User: The target is a DUF1330 domain-containing protein from Polyangia: MGAEGRQHVLLVGLQVTDEASYARYRAGMMPILLSHGGAFGHDFVVARVLKGDERINRVFTLLFPDRAARERFFADPQYRAVRAELFEPAVAATFILGELEATAG
The starting nanobody, numbered sequentially, is: QVQLVESGGGLVQSGDSLRLSCTASGRVSKILFNGWYRQAPGKRRELVADINYGGTTNYADSVKGRFTISRDNTKDTVYLQMNSLKPEDTAVYYCNATFEGSYRLYWGKGTQVTVSS

Co-folded model of the target and the binder:
Amino acid sequence: MGAEGRQHVLLVGLQVTDEASYARYRAGMMPILLSHGGAFGHDFVVARVLKGDERINRVFTLLFPDRAARERFFADPQYRAVRAELFEPAVAATFILGELEATAG
Amino acid sequence: QVQLVESGGGLVQSGDSLRLSCTASGRVSKILFNGWYRQAPGKRRELVADINYGGTTNYADSVKGRFTISRDNTKDTVYLQMNSLKPEDTAVYYCNATFEGSYRLYWGKGTQVTVSS
């Protein structure tokens, strides 16, 4: 397996409260994310929280080629504008677990 | 299906130059990001250089002034010009890319660069 398994992975859980605004956020942020080398990995609507914070209803991973690309994306003024307009009104809670590494299994 | 193919690697002497190419093939849409990364044996993969759609470039400190990333959008090809090569530049070099309308970060299989003293 090439370099794909060594990407920086950010695991995120959200409490989405306005699905329409959140969908517009996803559409607006995607080209910006891609321009920094970022991408979505797994992306789930949570069917039921079995243990933990029951507010979480969306869980996904963001993939970046390195930490600097991740930092540039989140600092991008165009991204921050989309986030302020569309994400912040749509999301009541954000849980970022930080960087993840693949395990052998 | 998009594929990235690196070429231009090889064995060279300290002080030599090489030019790496990475060409996107298949059903290629607009390229939004290209990067070059390298991995030496026993080390973590590290950034070498990247370039976004607008042409803004970024370089690792260890290669600044010696390496230049550039892109030919008419050929869907990104280049890495490597001048004044050092043994420390020995690594497998990987290119990557994202494309408009895609959900993935794509990686090539890598090309070996070996710099002998």

Reply: All structures and binding outcomes here are computed by a model, and none is measured.

User: The first round is L32T, in CDR1, where the binder's Leu32 rests against the target's Leu34. What happens?

Reply: The substitution is predicted to weaken binding greatly. The model cannot place the variant reliably, so its contacts are unknown. Threonine may be too short and polar to cover Leu34.

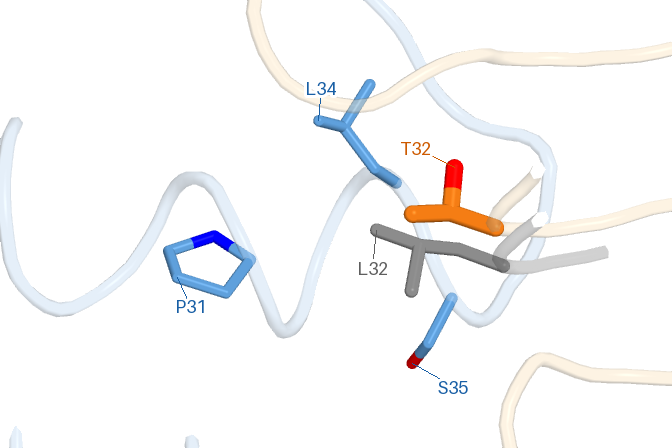
L32T near the target's Pro31, Leu34 and Ser35, with the old side chain gray, the new one orange and target residues blue. In every panel, a dashed line is a polar contact in that particular model; the text follows the consensus of the predictions, so the two can differ.

User: What about D50Y/Y103M? Asp50 in CDR2 forms a salt bridge with the target's Arg72, and Tyr103 in CDR3 lies against its Met30.

Reply: This variant is expected to be a far weaker binder, and it has no trustworthy pose. Tyrosine cannot replace the charge that pairs with Arg72, a plausible cost, but the two substitutions cannot be judged separately.

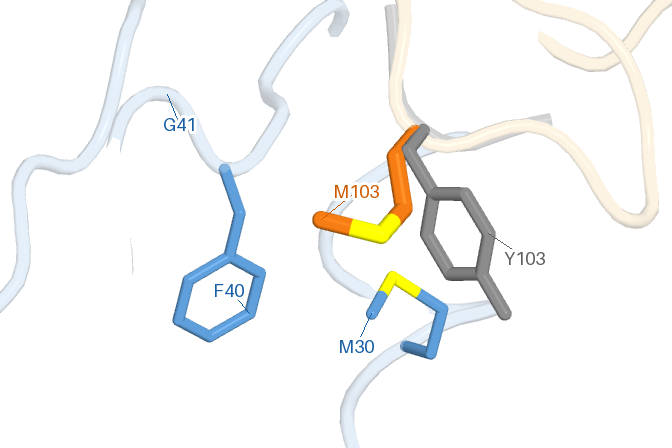
Y103M laid onto the earlier design's pose, near the target's Met30, Phe40 and Gly41.

User: And N58Q/S102M? Asn58 in CDR2 only grazes the target's Arg72, as Ser102 in CDR3 does its Leu34.

Reply: The pair is computed to be unfavorable. Both side chains grow longer, but with the binding position uncertain, the contacts offer no explanation. The starting design remains the baseline.

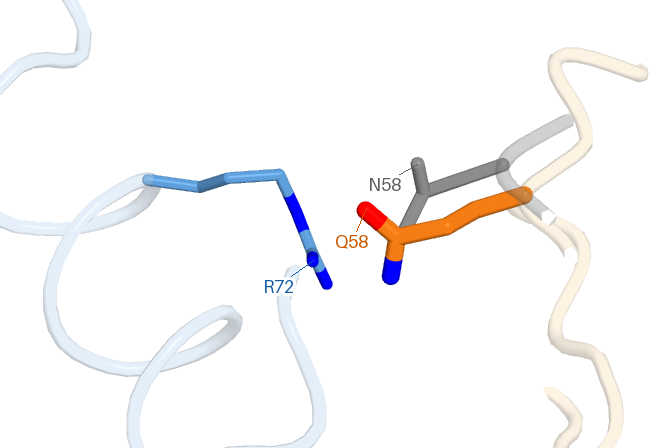
N58Q beside the target's Arg72.

User: How does Y103N fare alone, replacing the ring that meets the target's Met30?

Reply: It is predicted to strengthen binding and becomes the baseline. Asn103 lies against the target's Phe40, on a strand, instead of Met30, on a helix. A compact polar side chain may fit beside that strand more easily than a large ring.

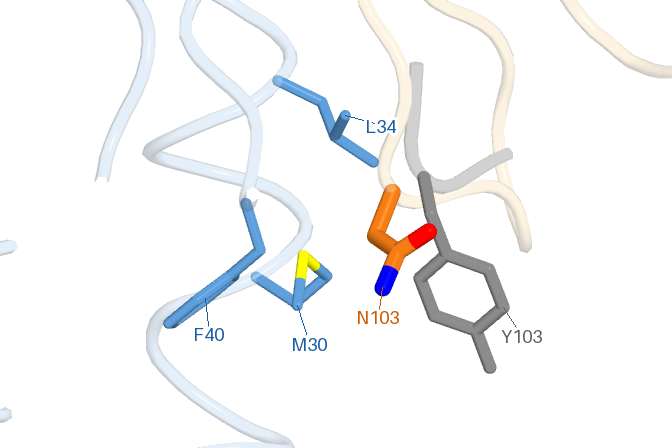
Y103N among the target's Met30, Leu34 and Phe40.

User: Next is F33Y in CDR1. Phe33 touches the target's Ser35, His36, Gly37 and Pro65.

Reply: Predicted binding is essentially unchanged, and the baseline keeps Phe33. Tyr33 holds Ser35, His36 and Gly37 but leaves Pro65, while the binder's framework Tyr37 loses its hydrogen bond to the target's Asp66. The ring seems to do much the same job with a hydroxyl attached.

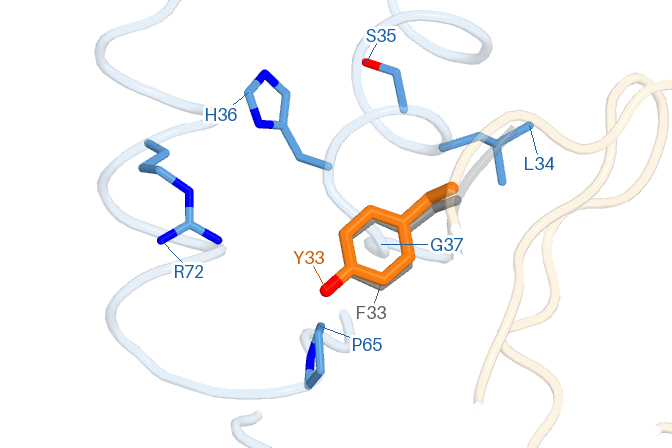
F33Y with the target's Leu34 to Gly37, Pro65 and Arg72.

User: What does F33W do on that same patch?

Reply: Tryptophan is computed to be unfavorable. It reaches the same target residues as phenylalanine, yet the binder's Asn103 comes away from the target's Phe40. The larger ring system may disturb how the neighboring CDR3 sits.

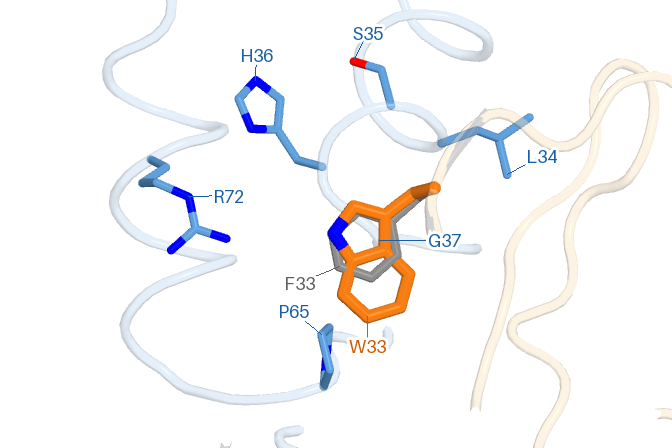
F33W with the target's Leu34 to Gly37, Pro65 and Arg72.

User: What if L32F replaces the leucine that meets the target's Leu34?

Reply: The model expects a much weaker binder. Phe32 touches the target's Pro31 and Ser35 as well as Leu34, so the contacts do not explain the loss. Touching more of this helix is no guarantee of a better fit.

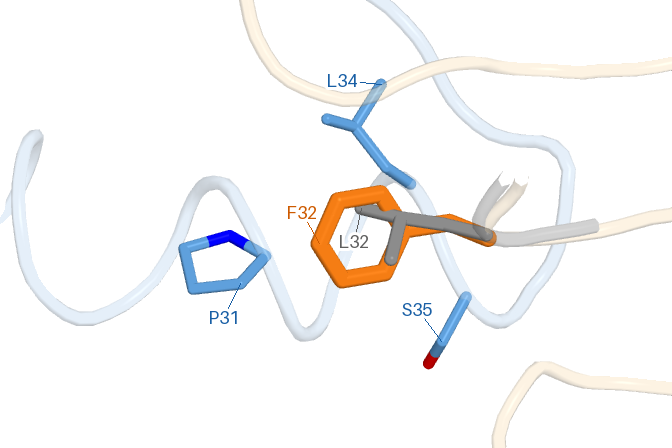
L32F against the target's Pro31, Leu34 and Ser35.

User: And L32V, at that same contact with Leu34?

Reply: Binding is predicted to weaken sharply, and no dependable pose emerges. Valine is nonpolar but shaped like threonine, which suggests that short, branched side chains lack the reach needed here, whatever their polarity.

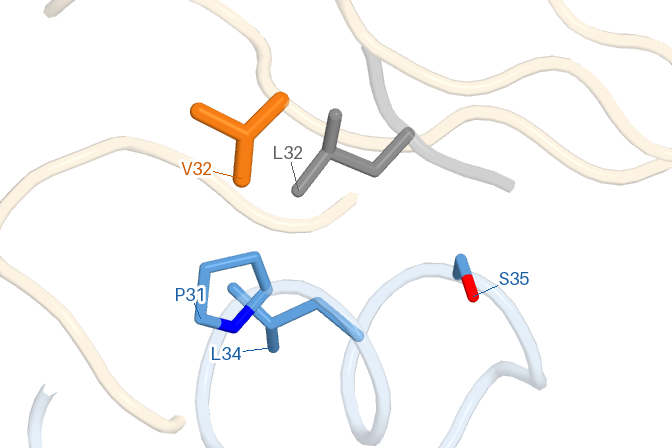
L32V near the target's Pro31, Leu34 and Ser35.

User: This round is L32Q/N96Y. Leu32 still meets the target's Leu34, and Asn96 in CDR3 just brushes its Pro65.

Reply: Together they are computed to be strongly unfavorable, leaving the binder's placement unresolved. Glutamine may cover Leu34 poorly, or tyrosine may crowd Pro65; this round cannot tell which.

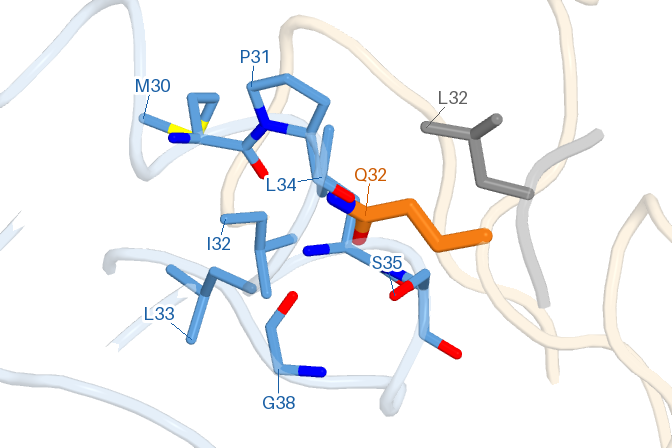
L32Q laid onto the earlier design's pose, near the target's Met30 to Ser35 and Gly38.

User: How about L32Y, again in place of the leucine on the target's Leu34?

Reply: This design is expected to be a stronger binder, and Tyr32 joins Asn103 in the baseline. The ring covers the target's Pro31 and Leu34. The binder's Asn52 now meets Ser35 and its Leu105 reaches Gln7 and Gly38, while its Phe33 leaves Pro65 and its Tyr37 leaves Asp66. Given the phenylalanine result, a ring alone is insufficient. The hydroxyl may suit a partly exposed site, though no hydrogen bond from it to the target is evident.

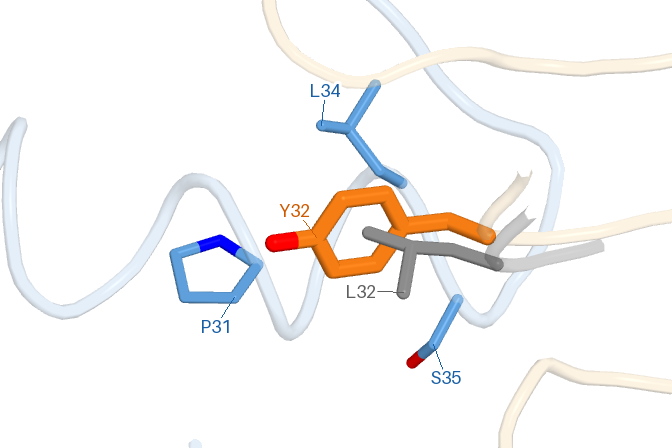
L32Y against the target's Pro31, Leu34 and Ser35.

User: Now F33Y/S102F. Phe33 currently touches the target's Ser35, His36 and Gly37, and Ser102 skims its Leu34, Ala39 and Phe40.

Reply: The pair is predicted to strengthen binding, and both are carried forward. Tyr33 adds Pro65, while Phe102 merely grazes Leu34. The binder's Tyr37 regains its hydrogen bond to the target's Asp66, and Asn103 gains one to the backbone of Phe40, although Leu105 leaves Gln7, Gly38 and Leu63. These polar links may account for the gain. F33Y alone was neutral on an earlier baseline, so neither substitution can take sole credit.

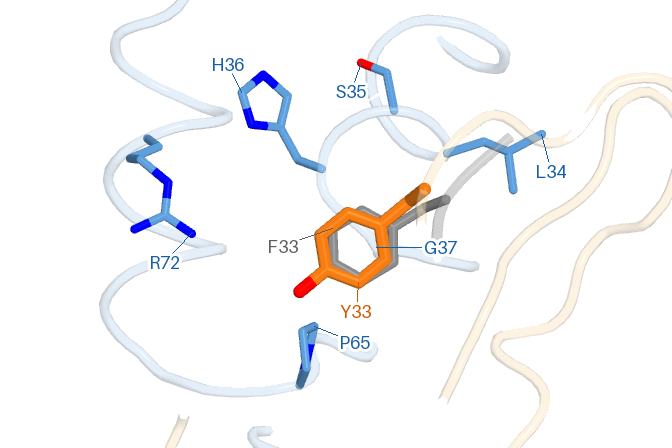
F33Y with the target's Leu34 to Gly37, Pro65 and Arg72.

User: What follows from Y33Q, with Tyr33 spanning the target's Ser35, His36, Gly37 and Pro65?

Reply: A far weaker binder is expected. Of those residues, Gln33 keeps only Gly37. New hydrogen bonds from the binder's Arg45 to the Pro65 backbone and from its Trp107 to Gln7 do not compensate. A flat ring probably bridges the helix end and the nearby loop as a slender, flexible side chain cannot.

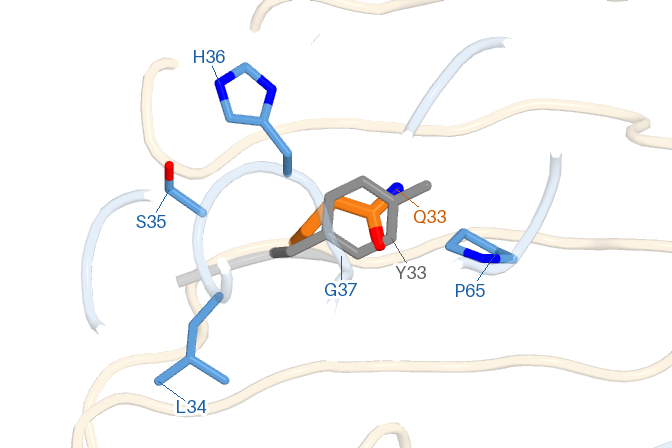
Y33Q with the target's Leu34 to Gly37 and Pro65.

User: And D50H, at the salt bridge with the target's Arg72?

Reply: It is computed to be unfavorable. His50 still touches Arg72 and hydrogen bonds to it, but the salt bridge is gone. A mostly neutral histidine is probably a poorer partner for arginine than a negative carboxylate.

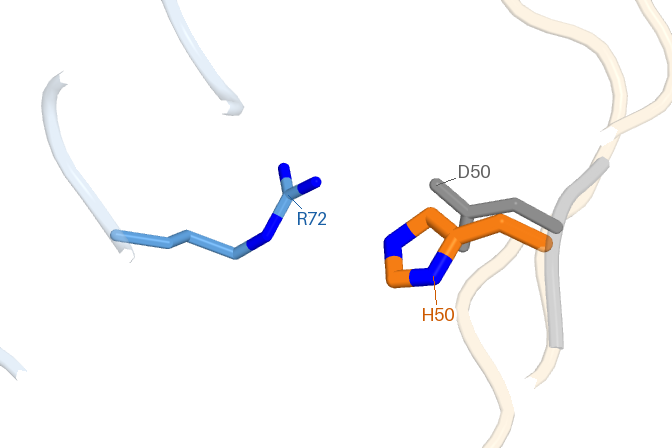
D50H beside the target's Arg72.

User: What about T98R in CDR3? Thr98 sits against the target's Leu34 and Gly37 and hydrogen bonds to the Leu34 backbone.

Reply: Arginine is predicted to weaken binding substantially. Arg98 abandons Leu34, hydrogen bonds to Gln7 and the Gly37 backbone, and lies along Gly37 to Ala39. The whole pose shifts: the binder's Tyr37 loses Pro65, and its Arg45 and Tyr94 lose Ala3. The site probably suits a short side chain that can bond to the exposed backbone at the helix end.

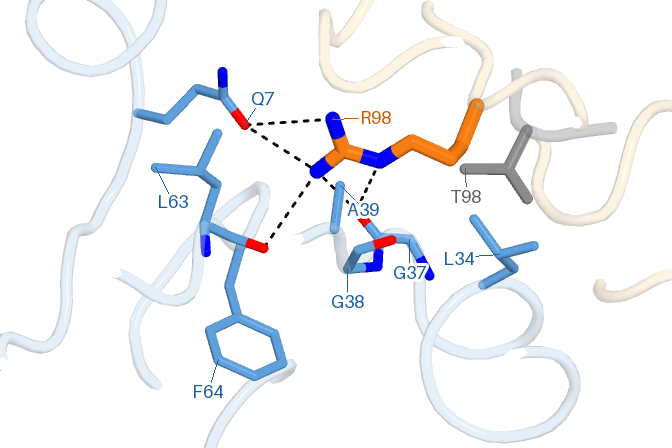
T98R among the target's Gln7, Leu34, Gly37 to Ala39, Leu63 and Phe64.

User: Then T98V/L105N. Thr98 has those same contacts, and Leu105, also in CDR3, lies on the target's Gly37 and Pro65.

Reply: This combination is computed to be highly unfavorable, and the model settles on no credible arrangement. Valine keeps threonine's shape but lacks its hydroxyl, while asparagine puts a polar group at a nonpolar contact. Either or both could be responsible.

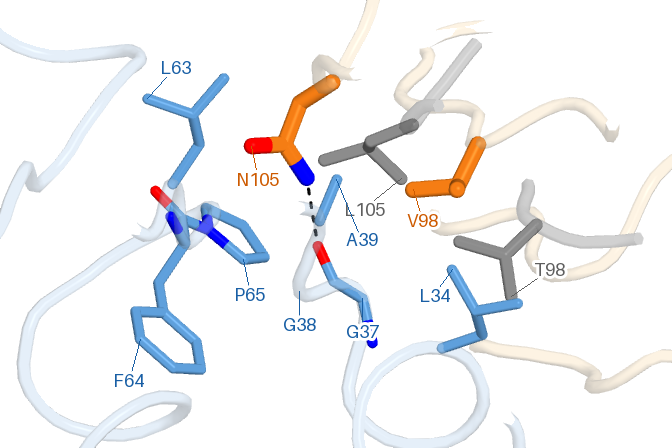
T98V/L105N near the target's Leu34, Gly37 to Ala39 and Leu63 to Pro65.

User: What does Y33F/N103Y do? Tyr33 covers the target's Ser35 to Gly37 and Pro65; Asn103 touches its Met30 and Phe40 and hydrogen bonds to the Phe40 backbone.

Reply: Restoring these starting residues is predicted to weaken binding greatly, so the baseline stands. Phe33 keeps the same partners, but Tyr103 touches Met30 and Leu34 and gives up Phe40 entirely. New contacts from the binder's Arg45 and Trp107 do not offset this. The earlier single substitutions point toward position 103 as the larger cost, though this round does not isolate it.

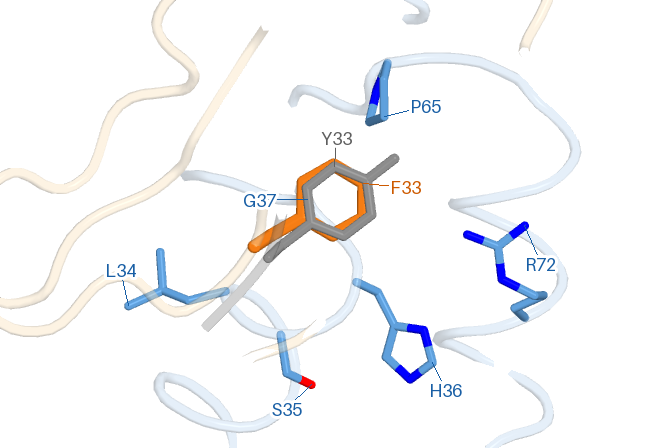
Y33F with the target's Leu34 to Gly37, Pro65 and Arg72.

User: Which design is best overall?

Reply: The one carrying L32Y/F33Y/S102F/Y103N, which has a confidently modelled interface and is expected to be a far stronger binder than the start: QVQLVESGGGLVQSGDSLRLSCTASGRVSKIYYNGWYRQAPGKRRELVADINYGGTTNYADSVKGRFTISRDNTKDTVYLQMNSLKPEDTAVYYCNATFEGFNRLYWGKGTQVTVSS

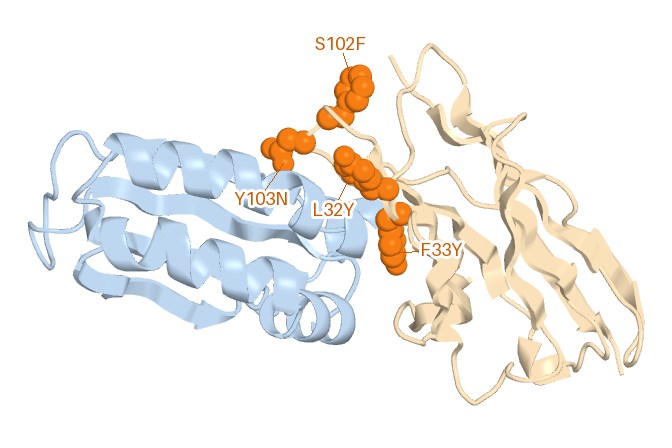
The final complex, with the target pale blue, the binder pale orange and side chains that differ from the start as orange spheres.

User: What does this target want from a binder?

Reply: The predictions favor tyrosine at binder position 32, over the target's Pro31 and Leu34, and a single aromatic ring at 33, across its Ser35 to Gly37 and Pro65. They favor a negative charge at 50 facing Arg72, and small polar residues that bond to the target's backbone: Thr98 at Leu34 and Asn103 at Phe40. Phe102 is retained, but its own contribution is uncertain.

Around these, the binder's Leu105 covers Gly37 and Pro65, its Arg104 pairs with Glu4, and its framework Tyr37, Arg45, Tyr94 and Trp107 engage Pro65, Asp66 and the target's N-terminal end. None of these was varied alone.

The predictions argue against short branched residues or phenylalanine at 32, tryptophan or glutamine at 33, losing the charge at 50, arginine at 98 and tyrosine at 103.